Variants of a minibinder against flagellar protein FliT

The target is flagellar protein FliT from Fictibacillus: MGTISRLLEITQQLSAHVMKGLPKDDRELYIQRVNELLDQREAFLEEIPAHFTEEEKRQGLAILQLNEGFEPELDRQLKEIKMDIMLMNQKKTQSAHYANPYASVSGDGMFFDKKN

The starting binder is: SYENLSAEEMREAFSESGQRKALAEVRSEYTAANFAKRVPGMSLDKVVAKFKKEFPKVAAEVTPEQTREAVRSAL

Structure prediction before any mutation:
């Protein structure tokens, strides 16, 4: 299987992966998979031949068309992931606030003896 | 009705995209957010050094300032 055919297979996998949408769970694994597919594509770039057969030209155009299809969706996903990260970092701050030591000042002592 | 495709056009299509750079940043930030859970009480400089040691590929795809900011935001 030639280099262009492998690039097309990787790009098809990447497009299929992205177009399914962001999962609700295991987003770290999702991001890792996108990175792996992009790394695999980049690894083949140095192997691109100087001349293409008719089939390889058709495959190359299919690759470019797939890129145009999934790239806008990937951009939307990256923005959503950034919001997710912001919430993760804010949750850490909110948890510190909810673990507020003033709970021991409420006068019943329920919270002062166990936590942390 | 497709145009002729050159090796150079193919290489350009994949060699640099804003998405790779944005994804590298997001990966660094996400990794740092989860890593911060495992390094309580460490200073920023110590966490940055430990992050680079544990996730060298993630750190290598962004600038040192981006790594530091990702870790700082996660702490």
């Amino acid at each position: 299987m030639g280099t262009i055919s492998r690039l097309l297979e990787i790009t098809q996998q990447l497009s299929a992966h992205v177009m399914k949408g962001l999962p609700k769970d295991d987003r770290e694994l999702y991001i890792q998979r996108v990175n792996e597919l992009l790394d695999q594509r980049e690894a083949f770039l140095e192997e691109i031949p100087a001349h293409f057969t008719e089939e390889e030209k058709r495959q190359g155009l299919a690759i470019l068309q797939l890129n145009e299809g999934f790239e806008p969706e990937l951009d939307r996903q990256l923005k959503e992931i950034k919001m997710d990260i912001m919430l993760m970092n804010q949750k850490k701050t909110q948890s510190a606030h909810y673990a507020n030591p003033y709970a021991s000042v409420s006068g019943d002592g329920m919270f002062f003896d166990k936590k942390n | 009705s497709y145009e002729n495709l050159s090796a150079e056009e193919m290489r350009e299509a994949f060699s640099e995209s804003g998405q790779r750079k944005a994804l590298a940043e997001v990966r660094s930030e996400y990794t740092a957010a989860n890593f911060a859970k495992r390094v309580p009480g460490m200073s920023l400089d110590k966490v940055v050094a430990k992050f680079k040691k544990e996730f060298p590929k993630v750190a290598a795809e962004v600038t040192p300032e981006q790594t530091r900011e990702a870790v700082r935001s996660a702490l």

All structures and binding outcomes here are computed, and none has been measured in an experiment.

In the starting binder, which is the first reference, A33 grazes target M88 and N89, and E61 sits near the like-charged target D39. Is the A33L/E61R variant worse at binding?

Prediction: Yes, it is far worse. L33 still only grazes its neighbors, and R61 forms a salt bridge with D39. Binder E29 loses its salt bridge to target K82, and binder Q19 its packing against target E71, which may outweigh the new pairing.

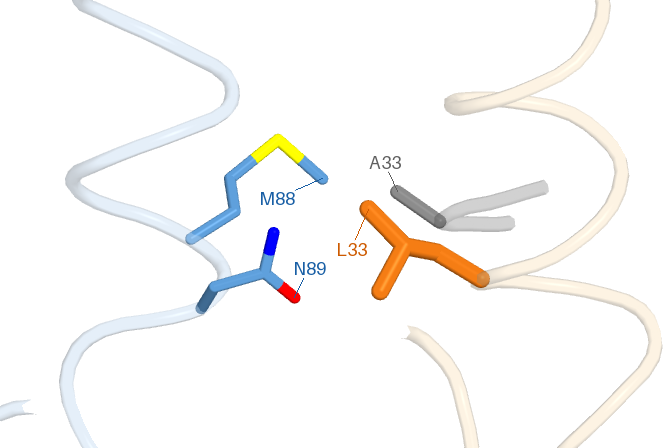
A33L beside target M88 and N89, with the old side chain gray, the new one orange and target residues blue. Only one of the repeated predictions is pictured each time, with dashes for its possible hydrogen bonds; some don't hold up in repeat predictions, and the text doesn't count them.

In the binder's first helix, R11 brushes target L45 and I48, while F14 rests on target L45 and I63. Is R11K/F14L an upgrade over the reference?

Prediction: Yes, it's an upgrade, and becomes the reference. K11 packs against L45 and I48 and forms a salt bridge with target E46. L14 adds target R41, L64 and N67, with a backbone hydrogen bond to R41. Either mutation could be responsible.

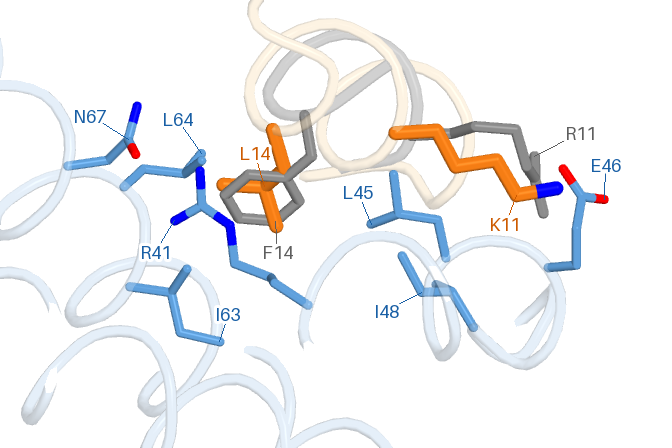
R11K/F14L among target R41, L45, E46, I48, I63, L64 and N67.

Binder L14 lies against target R41, L45, I63, L64 and N67, while A33 skims target I85, M88 and N89. Does L14E/A33S gain or lose affinity?

Prediction: It loses a great deal, and no reliable bound arrangement emerges. A charge in the largely hydrophobic site around position 14 is a likely cause, though A33S is not tested separately.

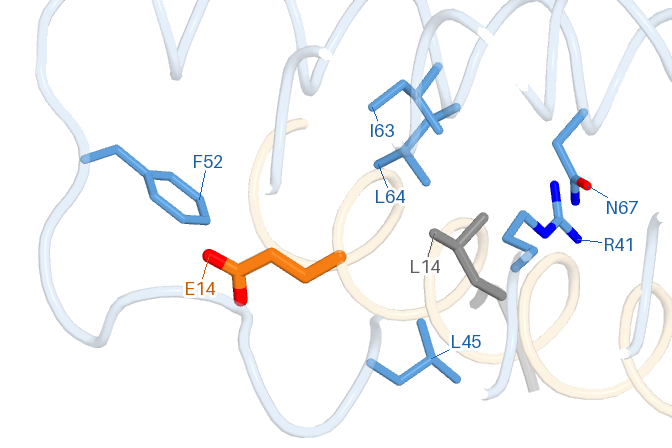
L14E laid onto the reference pose, near target R41, L45, F52, I63, L64 and N67.

Binder M10 contacts target I48, F52 and G60, and V26 contacts target L78, I81 and K82. Binder A13 lightly touches target L64 and N67, as the terminal L75 does target K92. Is M10I/A13L/V26L/L75D worse at binding than the reference?

Prediction: Yes, it is far worse. The binder cannot be placed with confidence, so no contacts show which mutation is responsible.

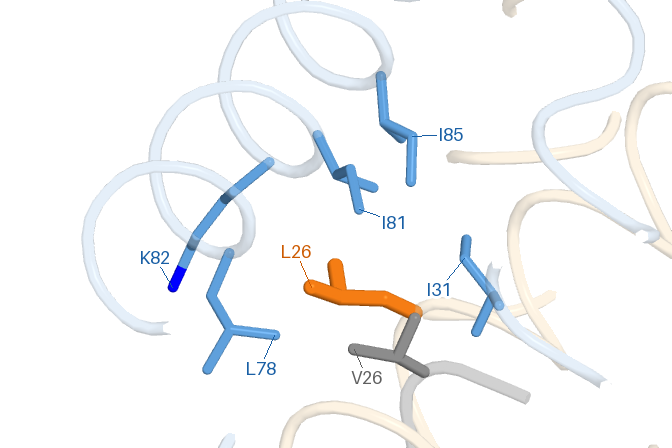
V26L near target I31, L78, I81, K82 and I85.

E16, in the loop after the binder's first helix, lies close to another acid, target E71. Is E16L an upgrade?

Prediction: Yes, it's an upgrade, and is carried forward. L16 nestles among target L38, R41, N67, F70 and E71. Relieving repulsion while burying a hydrophobic side chain probably outweighs the contacts that binder L5 and M10 lose.

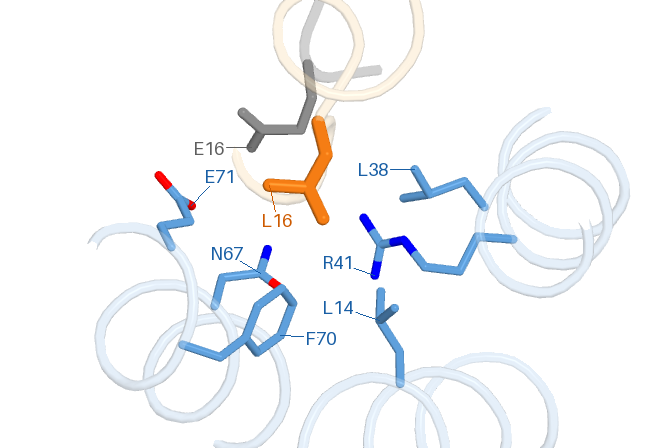
E16L among target L14, L38, R41, N67, F70 and E71.

Near the binder's N-terminus, E3 leans on target K57 and makes a backbone hydrogen bond to it. Does E3N gain or lose affinity?

Prediction: Neither; affinity is about conserved, and the reference stays. N3 also hydrogen bonds to K57, so one polar contact seems to replace another.

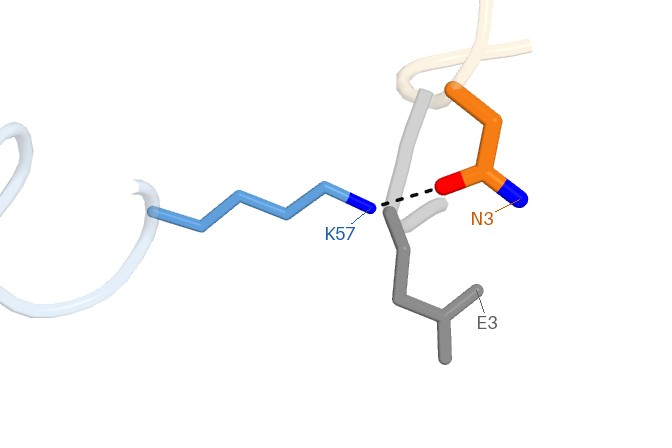
E3N beside target K57, with the old binder laid onto the new pose.

Binder loop residue S6 only just reaches target F52. Is the S6I variant worse at binding?

Prediction: No, it is roughly equivalent, and is not kept. I6 finds no lasting partner on the target, so its hydrophobic bulk probably goes unused.

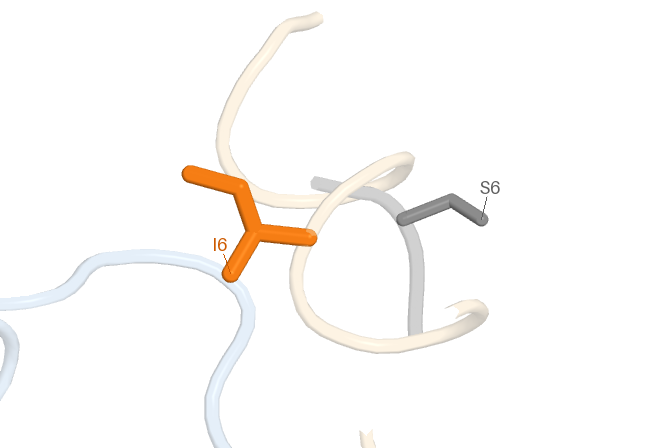
S6I with the old binder laid onto the new pose and no target residue close enough to draw.

R27, in the binder's second helix, lies against target I31, Q32 and N35. Is R27P an upgrade?

Prediction: No, it's a sideways move, and the arginine stays. The binder shifts, and P27 meets target I85. Proline tends to strain helices, but new contacts from binder L5 and A7 may offset the losses.

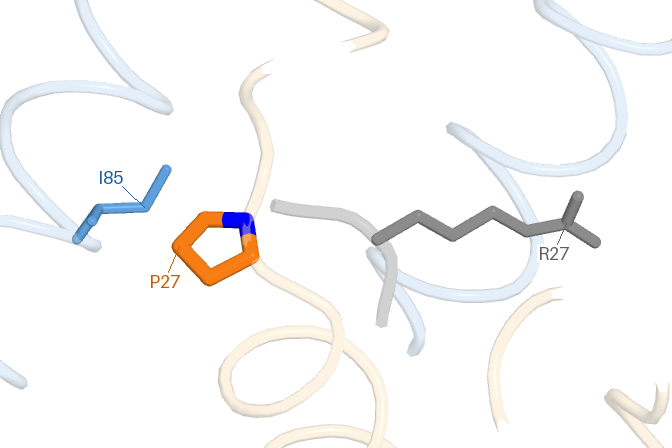
R27P beside target I85, with the old binder laid onto the new pose.

A7, in the binder's first helix, grazes target I48, P49, A50 and F52. Does A7M gain or lose affinity?

Prediction: Neither; affinity is much the same, and the reference stands. M7 settles against A50 while binder M10 loses target I48, which suggests an even trade.

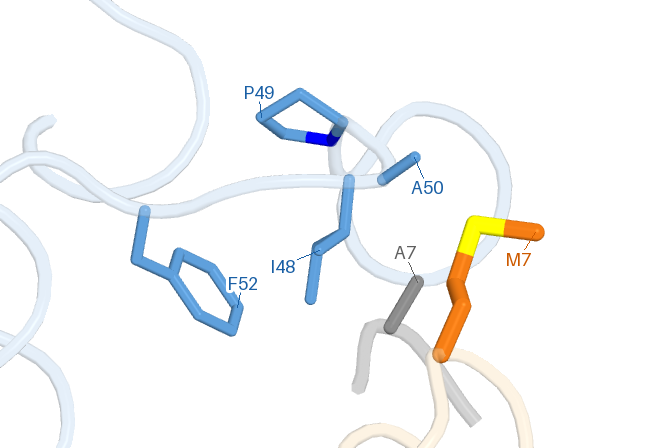
A7M near target I48, P49, A50 and F52.

L23, in the binder's second helix, contacts target I31, V34, N35, L38 and L78. Is L23W worse at binding than the reference?

Prediction: No, it is better, and becomes the reference. W23 gives up N35 but adds target L74, Q77 and I81. The broad ring appears to fill the hydrophobic groove between two target helices more completely.

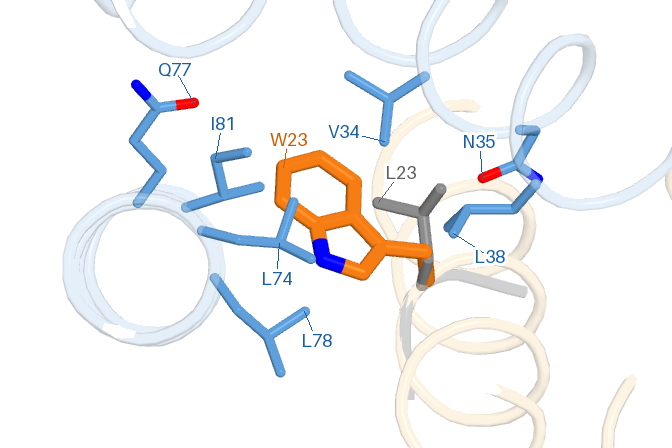
L23W among target V34, N35, L38, L74, Q77, L78 and I81.

Binder Y2 rests on target L61, K11 meets target L45 and E46, L14 packs against target L45, G60, I63 and L64, and A36 brushes target K92. Is Y2I/K11R/L14F/A36G an upgrade?

Prediction: No, it's a large downgrade. I2 hardly reaches the target, R11 adds target I48 but lacks the E46 salt bridge, and G36 holds no contact. F14 touches more target residues than leucine does, so wider contact is no guarantee of improvement. No single mutation can be blamed.

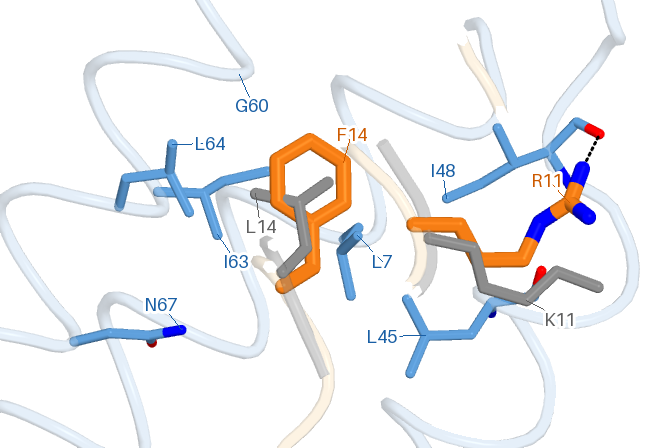
K11R/L14F among target L7, L45, I48, G60, I63, L64 and N67.

E29, in the binder's second helix, sits against target I85. Does E29F gain or lose affinity?

Prediction: It loses affinity. F29 still meets only I85, so the ring seems to add little. Meanwhile, binder Y30 loses target R27, and binder A33 loses target M88.

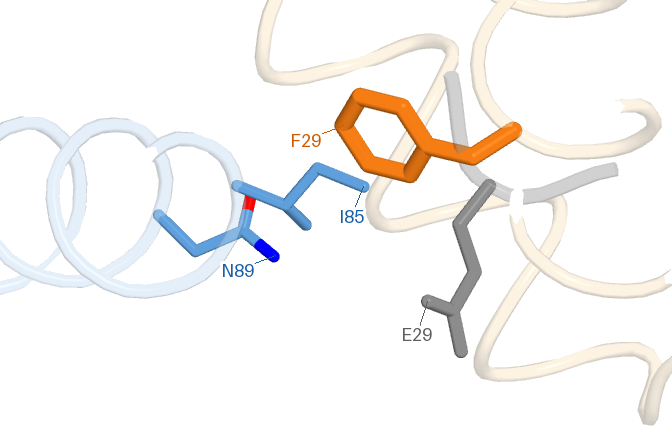
E29F beside target I85 and N89.

The reference thus keeps E29 against target I85. Is the charge-reversing E29K variant worse at binding?

Prediction: Yes, it is worse. K29 keeps the I85 contact, and binder A33 again loses target M88. Both replacements remove a negative charge, so attraction to target K82 may matter, although that salt bridge appears in the starting design and not in the current reference.

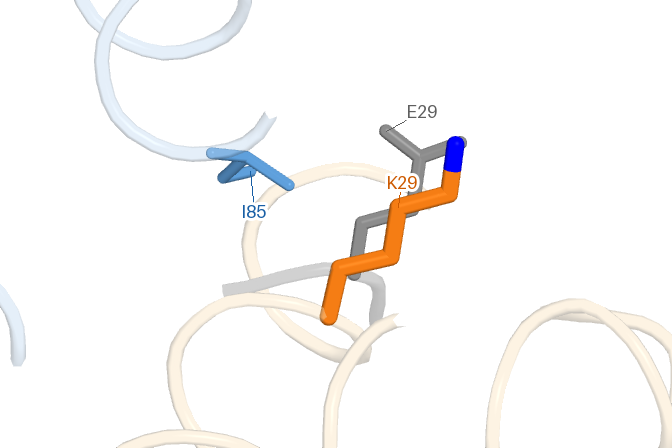
E29K beside target I85.

Binder Y2 contacts target L61, while E3, A13 and S73 skim target K57, L64 and N89, respectively. Is Y2F/E3W/A13Y/S73Q an upgrade?

Prediction: No, it's a sideways move, and is set aside. F2 keeps L61, W3 has no stable contact, and Y13 and Q73 remain marginal. The added bulk apparently stays outside the interface.

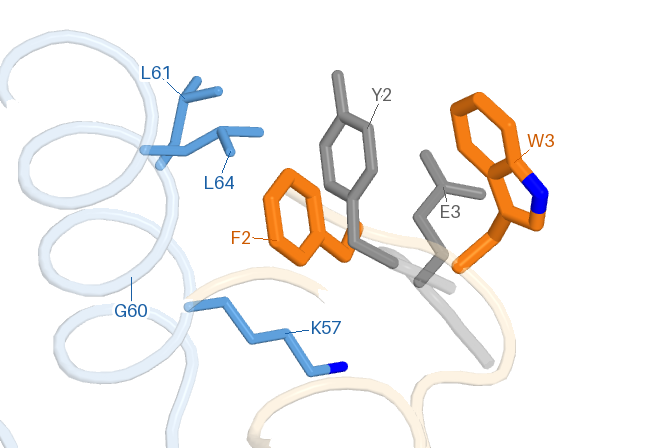
Y2F/E3W near target K57, G60, L61 and L64.

Binder M10 now touches target F52, and K11 meets target L45 and E46, while binder L5 and V47 make no lasting contact. Does L5W/M10W/K11R/V47A gain or lose affinity?

Prediction: It gains affinity, and becomes the reference. W5 reaches target L64, and W10 covers target F52, K57 and G60. R11 trades the E46 salt bridge for target I48 and a hydrogen bond to the L45 backbone, while A47 stays off the target. The added aromatic packing plausibly helps, but no mutation is isolated.

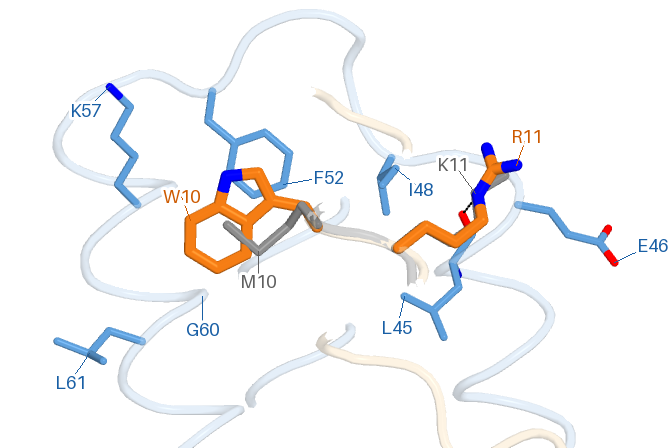
M10W/K11R among target L45, E46, I48, F52, K57, G60 and L61.

Binder W10 covers target F52, K57 and G60, and W23 fills its groove. Binder R20 lies along target L38, D39 and E42, forming a salt bridge with D39, while binder R72 has no steady partner. Is W10V/R20H/W23Q/R72K worse at binding?

Prediction: Yes, it is far worse. The binder shifts, V10 exchanges target K57 for L61, H20 loses the salt bridge, Q23 keeps only target L38, and K72 remains unengaged. Emptying the groove and breaking the charge pair are likely contributors.

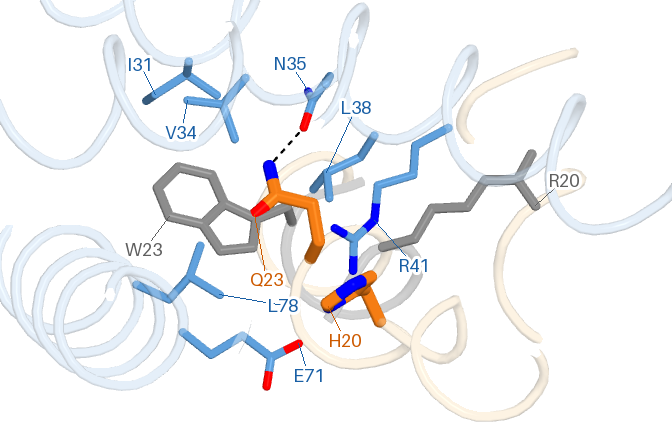
R20H/W23Q near target I31, V34, N35, L38, R41, E71 and L78.

The best design overall carries L5W/M10W/F14L/E16L/L23W/V47A, with position 11 back to arginine. It has a confidently modeled interface and is predicted to bind far better than the start: SYENWSAEEWREALSLSGQRKAWAEVRSEYTAANFAKRVPGMSLDKAVAKFKKEFPKVAAEVTPEQTREAVRSAL

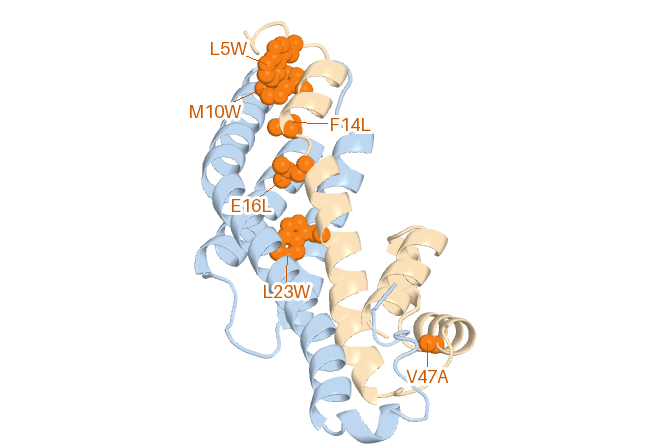
The final complex, with the target pale blue, the binder pale orange and side chains that differ from the start as orange spheres.

Against FliT, the predictions favor hydrophobic side chains that reach between the target's helices. The clearest cases are leucine at binder position 16, beside target L38 and F70, and tryptophan at 23, between target V34 and L78. Leucine at 14 and tryptophans at 5 and 10 suit the surface around target F52, G60 and L64, though their support comes only from combined mutations. Binder V26 and Y30 extend the packing toward target I81 and M88.

Around this core, the predictions favor keeping glutamate at binder position 29 and, less certainly, arginine at 20 beside target D39, while either lysine or arginine can serve at 11. They argue against an acid at 16, and probably against an acid at 14 or a smaller polar residue at 23. Extra bulk at peripheral positions 3, 6, 7 and 13 brings no expected gain.